# Fitting a minibinder to a DsbD N-terminal domain

A cysteine in a loop, followed by an isoleucine and two prolines, marks the binding site on this target, a Bacteroidota protein containing a thiol:disulfide interchange protein DsbD N-terminal domain. The binder is a 69-residue helical miniprotein.

Target: MNKLAILMITVLMMFCGYSKGQTSNGQVTWECILKRKSPDEGEISMKAKIPQGWHMYALGNSPQSPIKMNFKFQHDKSYELVGKVTQPTPLRKFEKVLGIPVTYFENDVEFSQRIKIKGKNGTIRGTIQFMQCSDEICIPPQDFGFALKIFSL

Starting binder: DEEEEEEKNFRRLKILLSILKFLAKQGIDPEEIKRIAKILASEVFKDPEKAKFYFFMLMKLFYKYLEEQ

Co-folded model of the target and the binder:
Amino acid sequence: MNKLAILMITVLMMFCGYSKGQTSNGQVTWECILKRKSPDEGEISMKAKIPQGWHMYALGNSPQSPIKMNFKFQHDKSYELVGKVTQPTPLRKFEKVLGIPVTYFENDVEFSQRIKIKGKNGTIRGTIQFMQCSDEICIPPQDFGFALKIFSL
Amino acid sequence: DEEEEEEKNFRRLKILLSILKFLAKQGIDPEEIKRIAKILASEVFKDPEKAKFYFFMLMKLFYKYLEEQ
Repeated sequence: MNKLAILMITVLMMFCGYSKGQTSNGQVTWECILKRKSPDEGEISMKAKIPQGWHMYALGNSPQSPIKMNFKFQHDKSYELVGKVTQPTPLRKFEKVLGIPVTYFENDVEFSQRIKIKGKNGTIRGTIQFMQCSDEICIPPQDFGFALKIFSL
Repeated sequence: DEEEEEEKNFRRLKILLSILKFLAKQGIDPEEIKRIAKILASEVFKDPEKAKFYFFMLMKLFYKYLEEQ
């Protein structure tokens, strides 16, 4: 993409930042990376960008509810999970339909998973199941798949 | 086709919402309307997970309608 196209996109983003009630194209997007701390220690960073006017449900909501938020990692001998996925402190509201409190995020959020790296080559494959709503609509639960390569250092 | 199926389901949702609004205008209690909505969602959406999701969405929209009255 050339510099002129990038500039025009940037200008449009500034104007869109004043827009309220972003509609059905307000899709949560993900950026996942492997952060290496040492040859055998790493951290998977899974960042969600949540469009203005939308919220995404956090980890730890009732499994009996229709709310979906979970992380799955494919087993592979090149790595092991250490502990559970962590998240920042989420916002909380009472969900009248469900009769329970629910937790959620409205802005960019980073989830983290510690790992022990066991091999020089391998691929970390994961799936993020998540659910997002605006004031007007909810999008049915969605899956985001990612793959992160382990390289020798 | 996944998008096409979801578009159809949203149209079904709008129809169900119109039914709930009609019941409310007839003076039927919101708790009774919720019971009716659960049955309707189960009948219209055959997949249990979809029925659960669309019942949730239906009731969110219906409660918003009631608050705006």

Every structure and outcome here is computed rather than measured. Each trial is compared with the baseline, the best design so far. Residues belong to the binder unless marked as the target's.

## Trial 1

Problem: Is F10→L/F56→E predicted to undermine what the baseline does well?

Solution: Yes, severely, and no confident pose emerges. F10 in helix 1 only grazes the target, but F56 in helix 3 packs against target P66, E95, V97, L98 and M131. A carboxylate probably suits that largely nonpolar patch poorly, though this pair cannot isolate the cause.

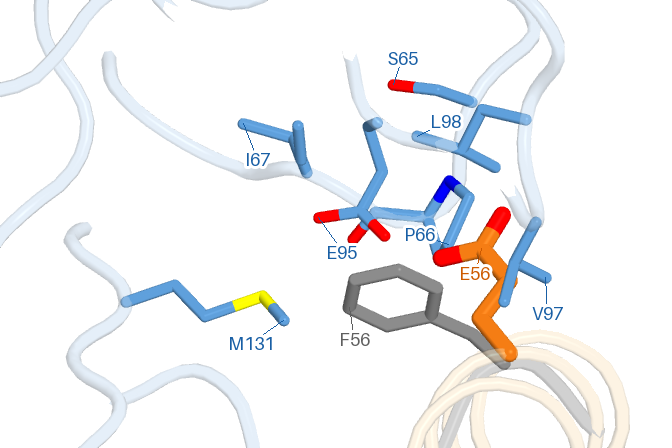
F56→E overlaid on the earlier pose near target P66, V97 and M131, with the old side chain gray, the new orange and target residues blue. Throughout, dashed lines are the polar contacts of just the one model drawn; a bond that most other predictions lack is treated as absent in the text.

## Trial 2

Problem: Does F10→M weaken or strengthen predicted binding?

Solution: Neither, so the baseline stays. F10 brushes target C138 and P140, while methionine makes no lasting contact. The ring appears to contribute little.

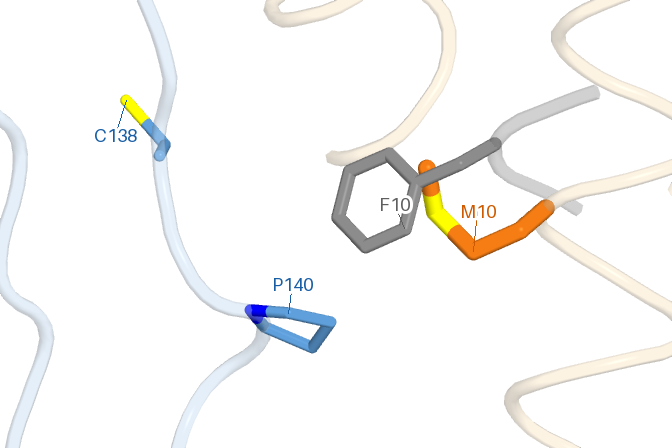
F10→M beside target C138 and P140.

## Trial 3

Problem: Is E6→F/K60→R neutral for predicted binding?

Solution: No, it is beneficial and becomes the baseline. In helix 1, F6 rests on target P140, which glutamate hardly reached. In helix 3, K60 forms a salt bridge with target E95 but lies near the like-charged target K93. R60 trades these for backbone hydrogen bonds to target S134 and D135, keeping contact with target C138 and adding V97. Ring-on-proline packing and arginine's extra hydrogen-bond donors could both help.

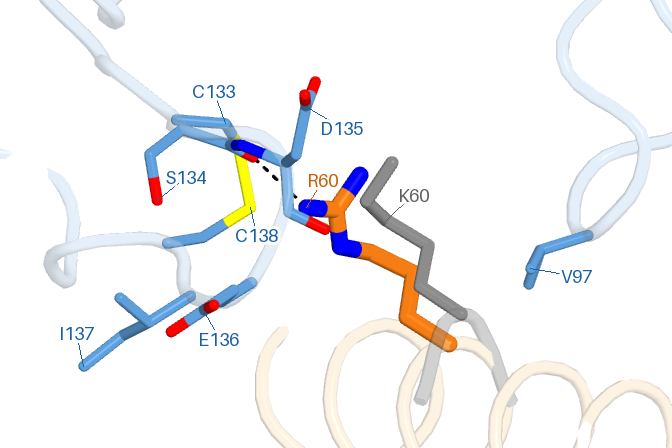
K60→R with target V97, S134, D135 and C138.

## Trial 4

Problem: Does F10→M/P30→V/K52→L/M57→Q improve predicted recognition of the target?

Solution: Yes, and all four are carried forward. M10 now packs on target I137, while position 30 in helix 2 remains out of contact. In helix 3, L52 lies against target S65 and P66, giving up lysine's backbone hydrogen bond to target Q64 and its proximity to the positive target K68. Q57 keeps methionine's packing on target I137 and C138, and its amide adds a hydrogen bond to that cysteine's backbone. No single substitution can be credited.

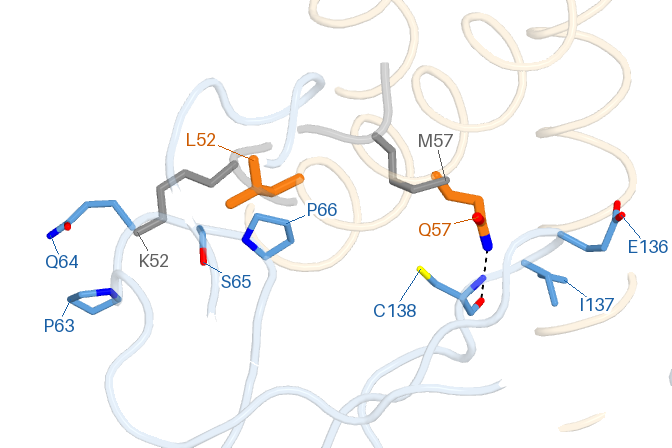
K52→L/M57→Q with target S65, P66, I137 and C138.

## Trial 5

Problem: Is L52→Q/F53→V expected to undercut the baseline's hold on the target?

Solution: Yes, badly, leaving no reliable pose. L52 covers target S65 and P66, and its helix 3 neighbor F53 spans target M131 and C138 through P141. Making one polar and shrinking the other plausibly removes too much nonpolar contact.

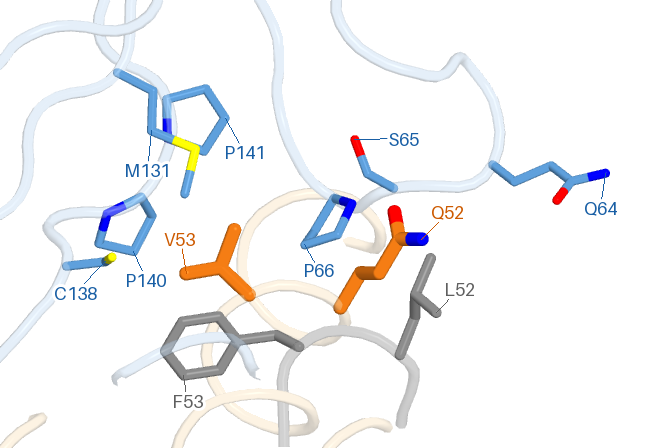
L52→Q/F53→V near target P66, M131, P140 and P141.

## Trial 6

Problem: Does K14→Y weaken or strengthen modelled binding?

Solution: It strengthens it, and Y14 joins the baseline. Neither residue at this helix 1 position holds a target contact, but F6 gains packing on target I137 and I139. The benefit may be indirect, through how the helix sits.

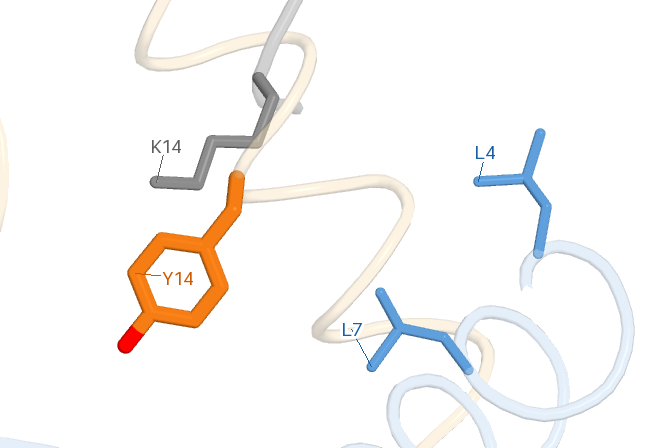
K14→Y with target L4 and L7.

## Trial 7

Problem: Is F53→L a neutral change in the prediction?

Solution: No, it is strongly detrimental. Leucine keeps target M131 and P140 but loses C138, I139 and P141, and the salt bridge from E49 to target K68 disappears. New contacts from Q57 and L61 to target E136 do not compensate. Hydrophobicity alone seems insufficient without the ring's breadth.

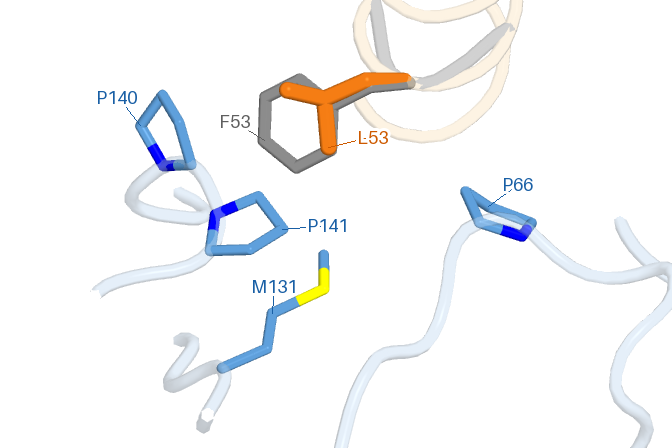
F53→L near target M131, P140 and P141, with the old binder overlaid on the new pose.

## Trial 8

Problem: Does L13→V confer better predicted recognition?

Solution: Yes, and V13 is kept in the baseline. Neither leucine nor valine at this helix 1 position steadily touches the target, so the contacts leave the gain unexplained.

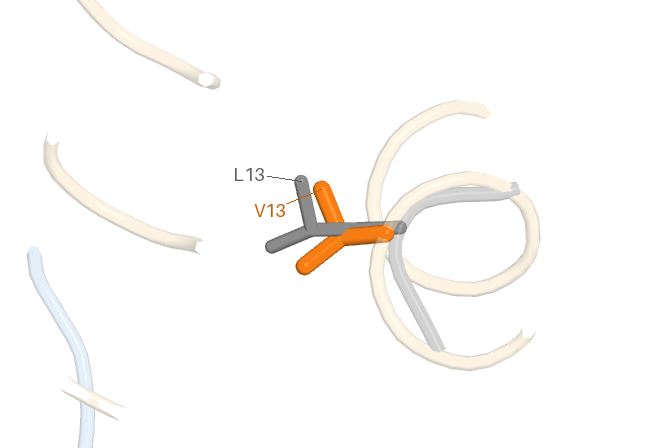
L13→V, with the old binder overlaid on the new pose and no target residue close enough to draw.

## Trial 9

Problem: Is Y65→W predicted to erode the baseline's fit?

Solution: No, it keeps pace, and Y65 stays. Neither aromatic residue at this helix 3 position engages the target, so the larger ring apparently has nothing to add.

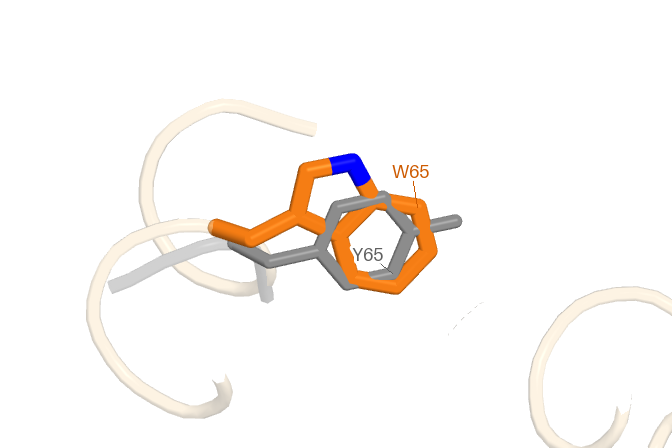
Y65→W, with no target residue close enough to draw.

## Trial 10

Problem: Does E7→R weaken or strengthen computed binding?

Solution: Neither, and the baseline stands. This helix 1 position has no persistent target partner with either charge, which probably explains its tolerance.

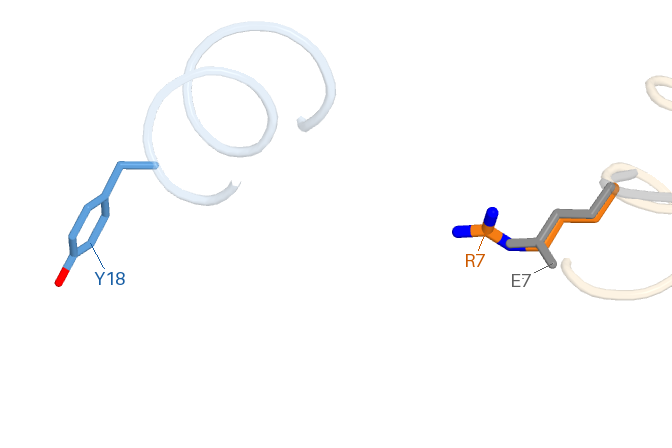
E7→R with target Y18.

## Trial 11

Problem: Is Y14→E/E49→D neutral as far as predicted binding goes?

Solution: Yes, and neither is adopted. Position 14 remains out of contact. In helix 3, the shorter D49 scarcely reaches target K68, with which E49 forms a salt bridge. That bridge looks dispensable here, as does tyrosine itself at 14, unless the substitutions offset each other.

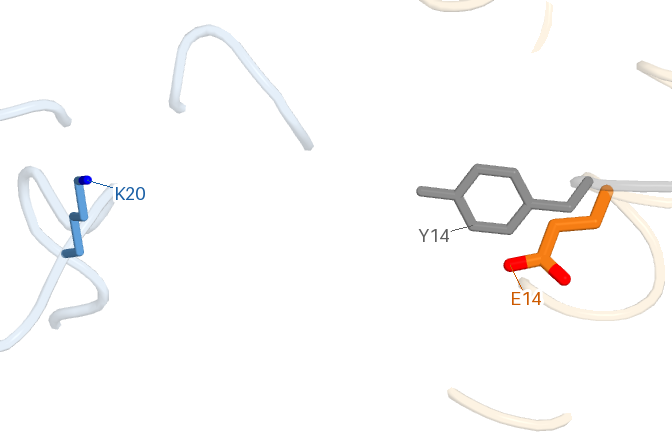
Y14→E with target K20.

## Trial 12

Problem: Does F53→V improve modelled recognition?

Solution: No, recognition worsens sharply. Valine retains target P140 and P141 but loses M131, C138 and I139, presumably because it is too short. Y54 picks up target P140 and Q57 bonds to the backbone of target E136, without rescuing the design. This substitution alone could account for much of trial 5's loss.

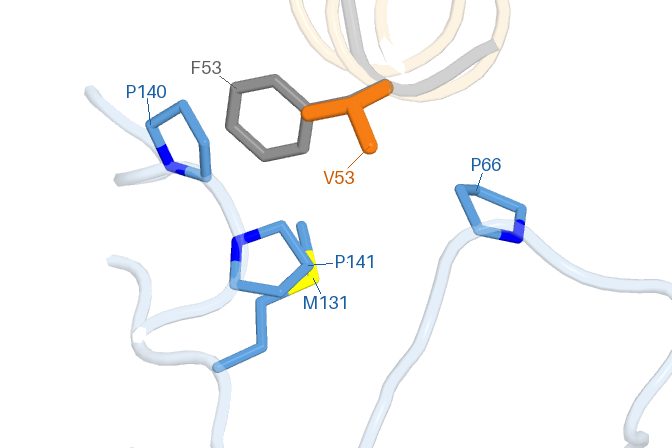
F53→V near target M131, P140 and P141, with the old binder overlaid on the new pose.

## Trial 13

Problem: Is R11→Q/F53→E expected to undermine the baseline?

Solution: Yes, greatly, and the model finds no dependable pose. R11 in helix 1 normally packs on target Y18. Replacing the F53 ring with a charge against a nonpolar surface is the likelier cause, given trials 7 and 12, but R11→Q is not tested alone.

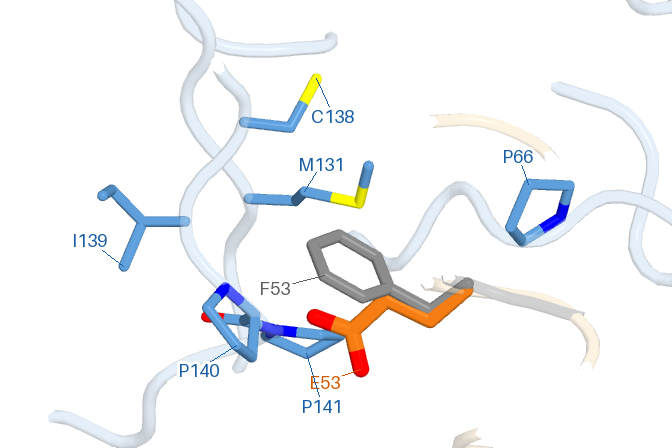
F53→E overlaid on the earlier pose near target M131 and C138 through P141.

## Trial 14

Problem: Does I15→V/A37→L/Q57→E/L61→R weaken or strengthen predicted binding?

Solution: It weakens it greatly. Positions 15 in helix 1 and 37 in helix 2 stay out of contact. E57 retains glutamine's contacts, and R61 in helix 3 bonds to the backbone of target E136, which leucine only skims. Yet the pose shifts: F6 loses target I139, F53 loses target P141, and K34 loses its backbone hydrogen bond to target V97. These losses may outweigh the new bond, but the responsible substitution is unknown.

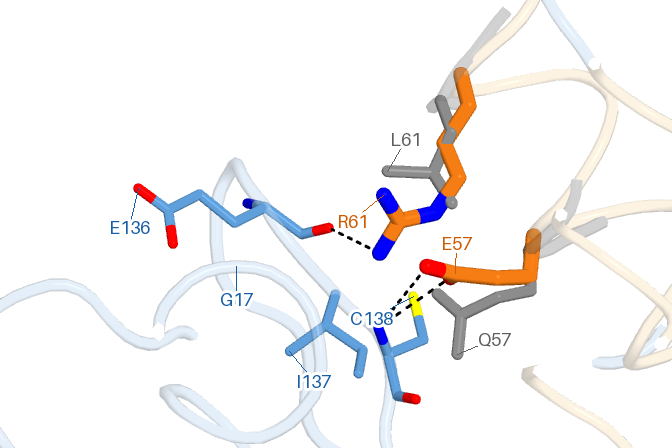
Q57→E/L61→R with target E136, I137 and C138.

## Trial 15

Problem: Is L52→K neutral for computed binding?

Solution: Yes, so L52 remains. Lysine loses target S65 and again approaches the like-charged target K68, but still packs on target P66, probably through its aliphatic stem. Leucine is thus not needed to sustain the gain from trial 4.

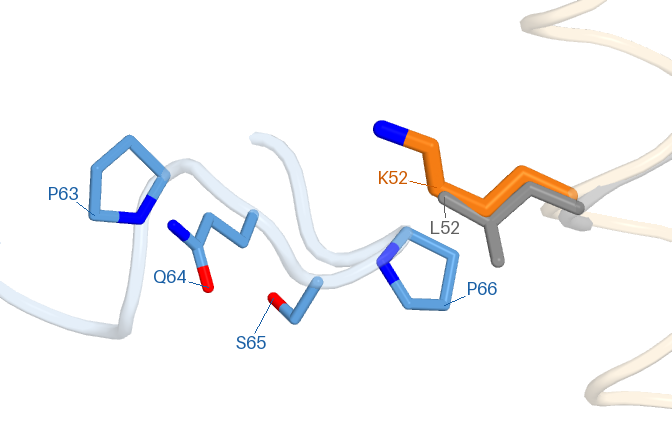
L52→K with target Q64, S65 and P66.

## Trial 16

Problem: Does F53→I give better predicted recognition?

Solution: No, recognition is far poorer. Like valine, isoleucine reaches only target P140 and P141, leaving M131, C138 and I139 uncovered. A branched aliphatic side chain apparently cannot span the surface that the flat ring does.

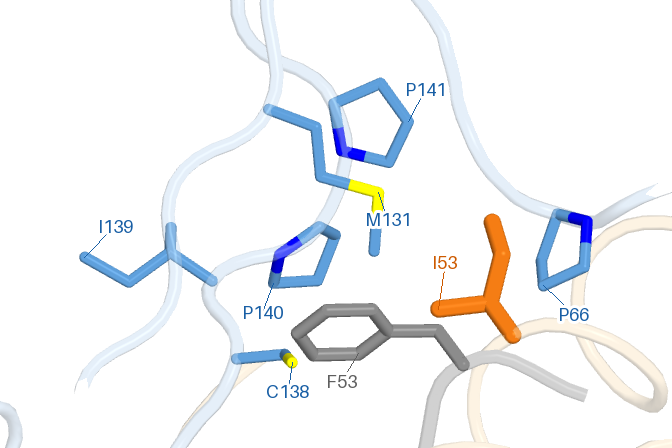
F53→I with target M131 and C138 through P141.

## Trial 17

Problem: Is F56→M predicted to undermine what the baseline does well?

Solution: Yes, by a large margin. Methionine still touches target P66, V97, L98, M131 and C138, losing only E95. That small difference hardly explains the drop; a rigid ring may fill the space more snugly than a flexible chain.

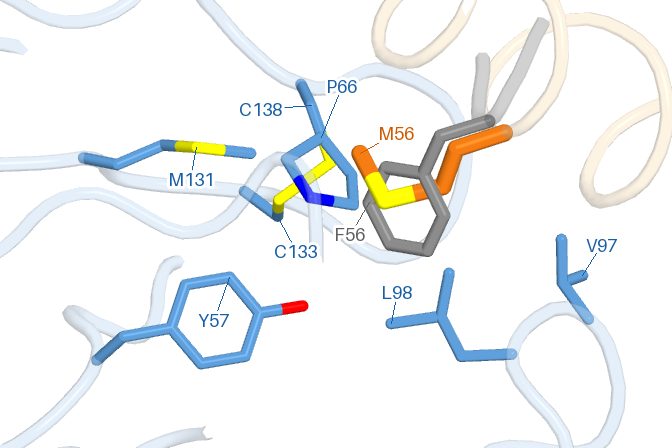
F56→M among target P66, V97, L98, M131 and C138.

## What this target wants

The best design comes from trial 8 and carries E6→F/F10→M/L13→V/K14→Y/P30→V/K52→L/M57→Q/K60→R. Its interface is confidently modelled, and it is predicted to bind far better than the start.

Final binder: DEEEEFEKNMRRVYILLSILKFLAKQGIDVEEIKRIAKILASEVFKDPEKALFYFFQLMRLFYKYLEEQ

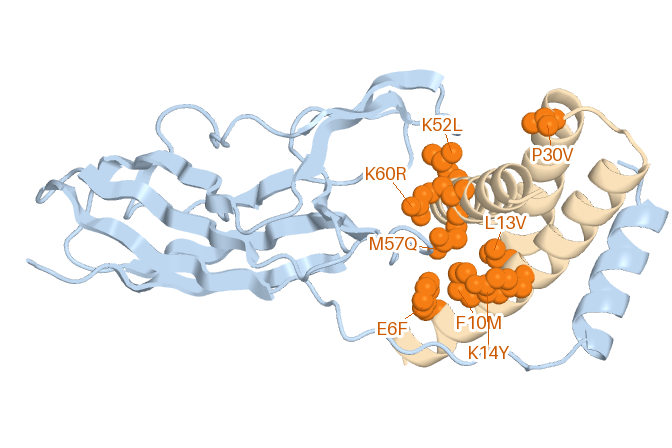
The final complex, with the target pale blue, the binder pale orange and side chains that differ from the start as orange spheres.

The predictions favor two phenylalanines on helix 3: F53 across target M131 and C138 through P141, and F56 against the patch around target P66, V97 and L98. Around this core they favor nonpolar F6 and M10 on target I137 and its loop, with hydrogen-bonding Q57 and R60 reaching that loop's backbone, although these four arrive in combinations. Position 52 accepts leucine or lysine against target P66.

At the rim, K34 bonds to the backbone of target V97, M59 and Y63 pack on that valine, and K64 and E67 form salt bridges with target E136 and K96, respectively. None of these is tested by substitution. Positions 7 and 65 tolerate the changes tried, while 13 and 14 can matter without direct contact.

The predictions argue against aliphatic replacements for either central ring, probably against charges at those positions, and against accepting a new peripheral hydrogen bond at the cost of core packing.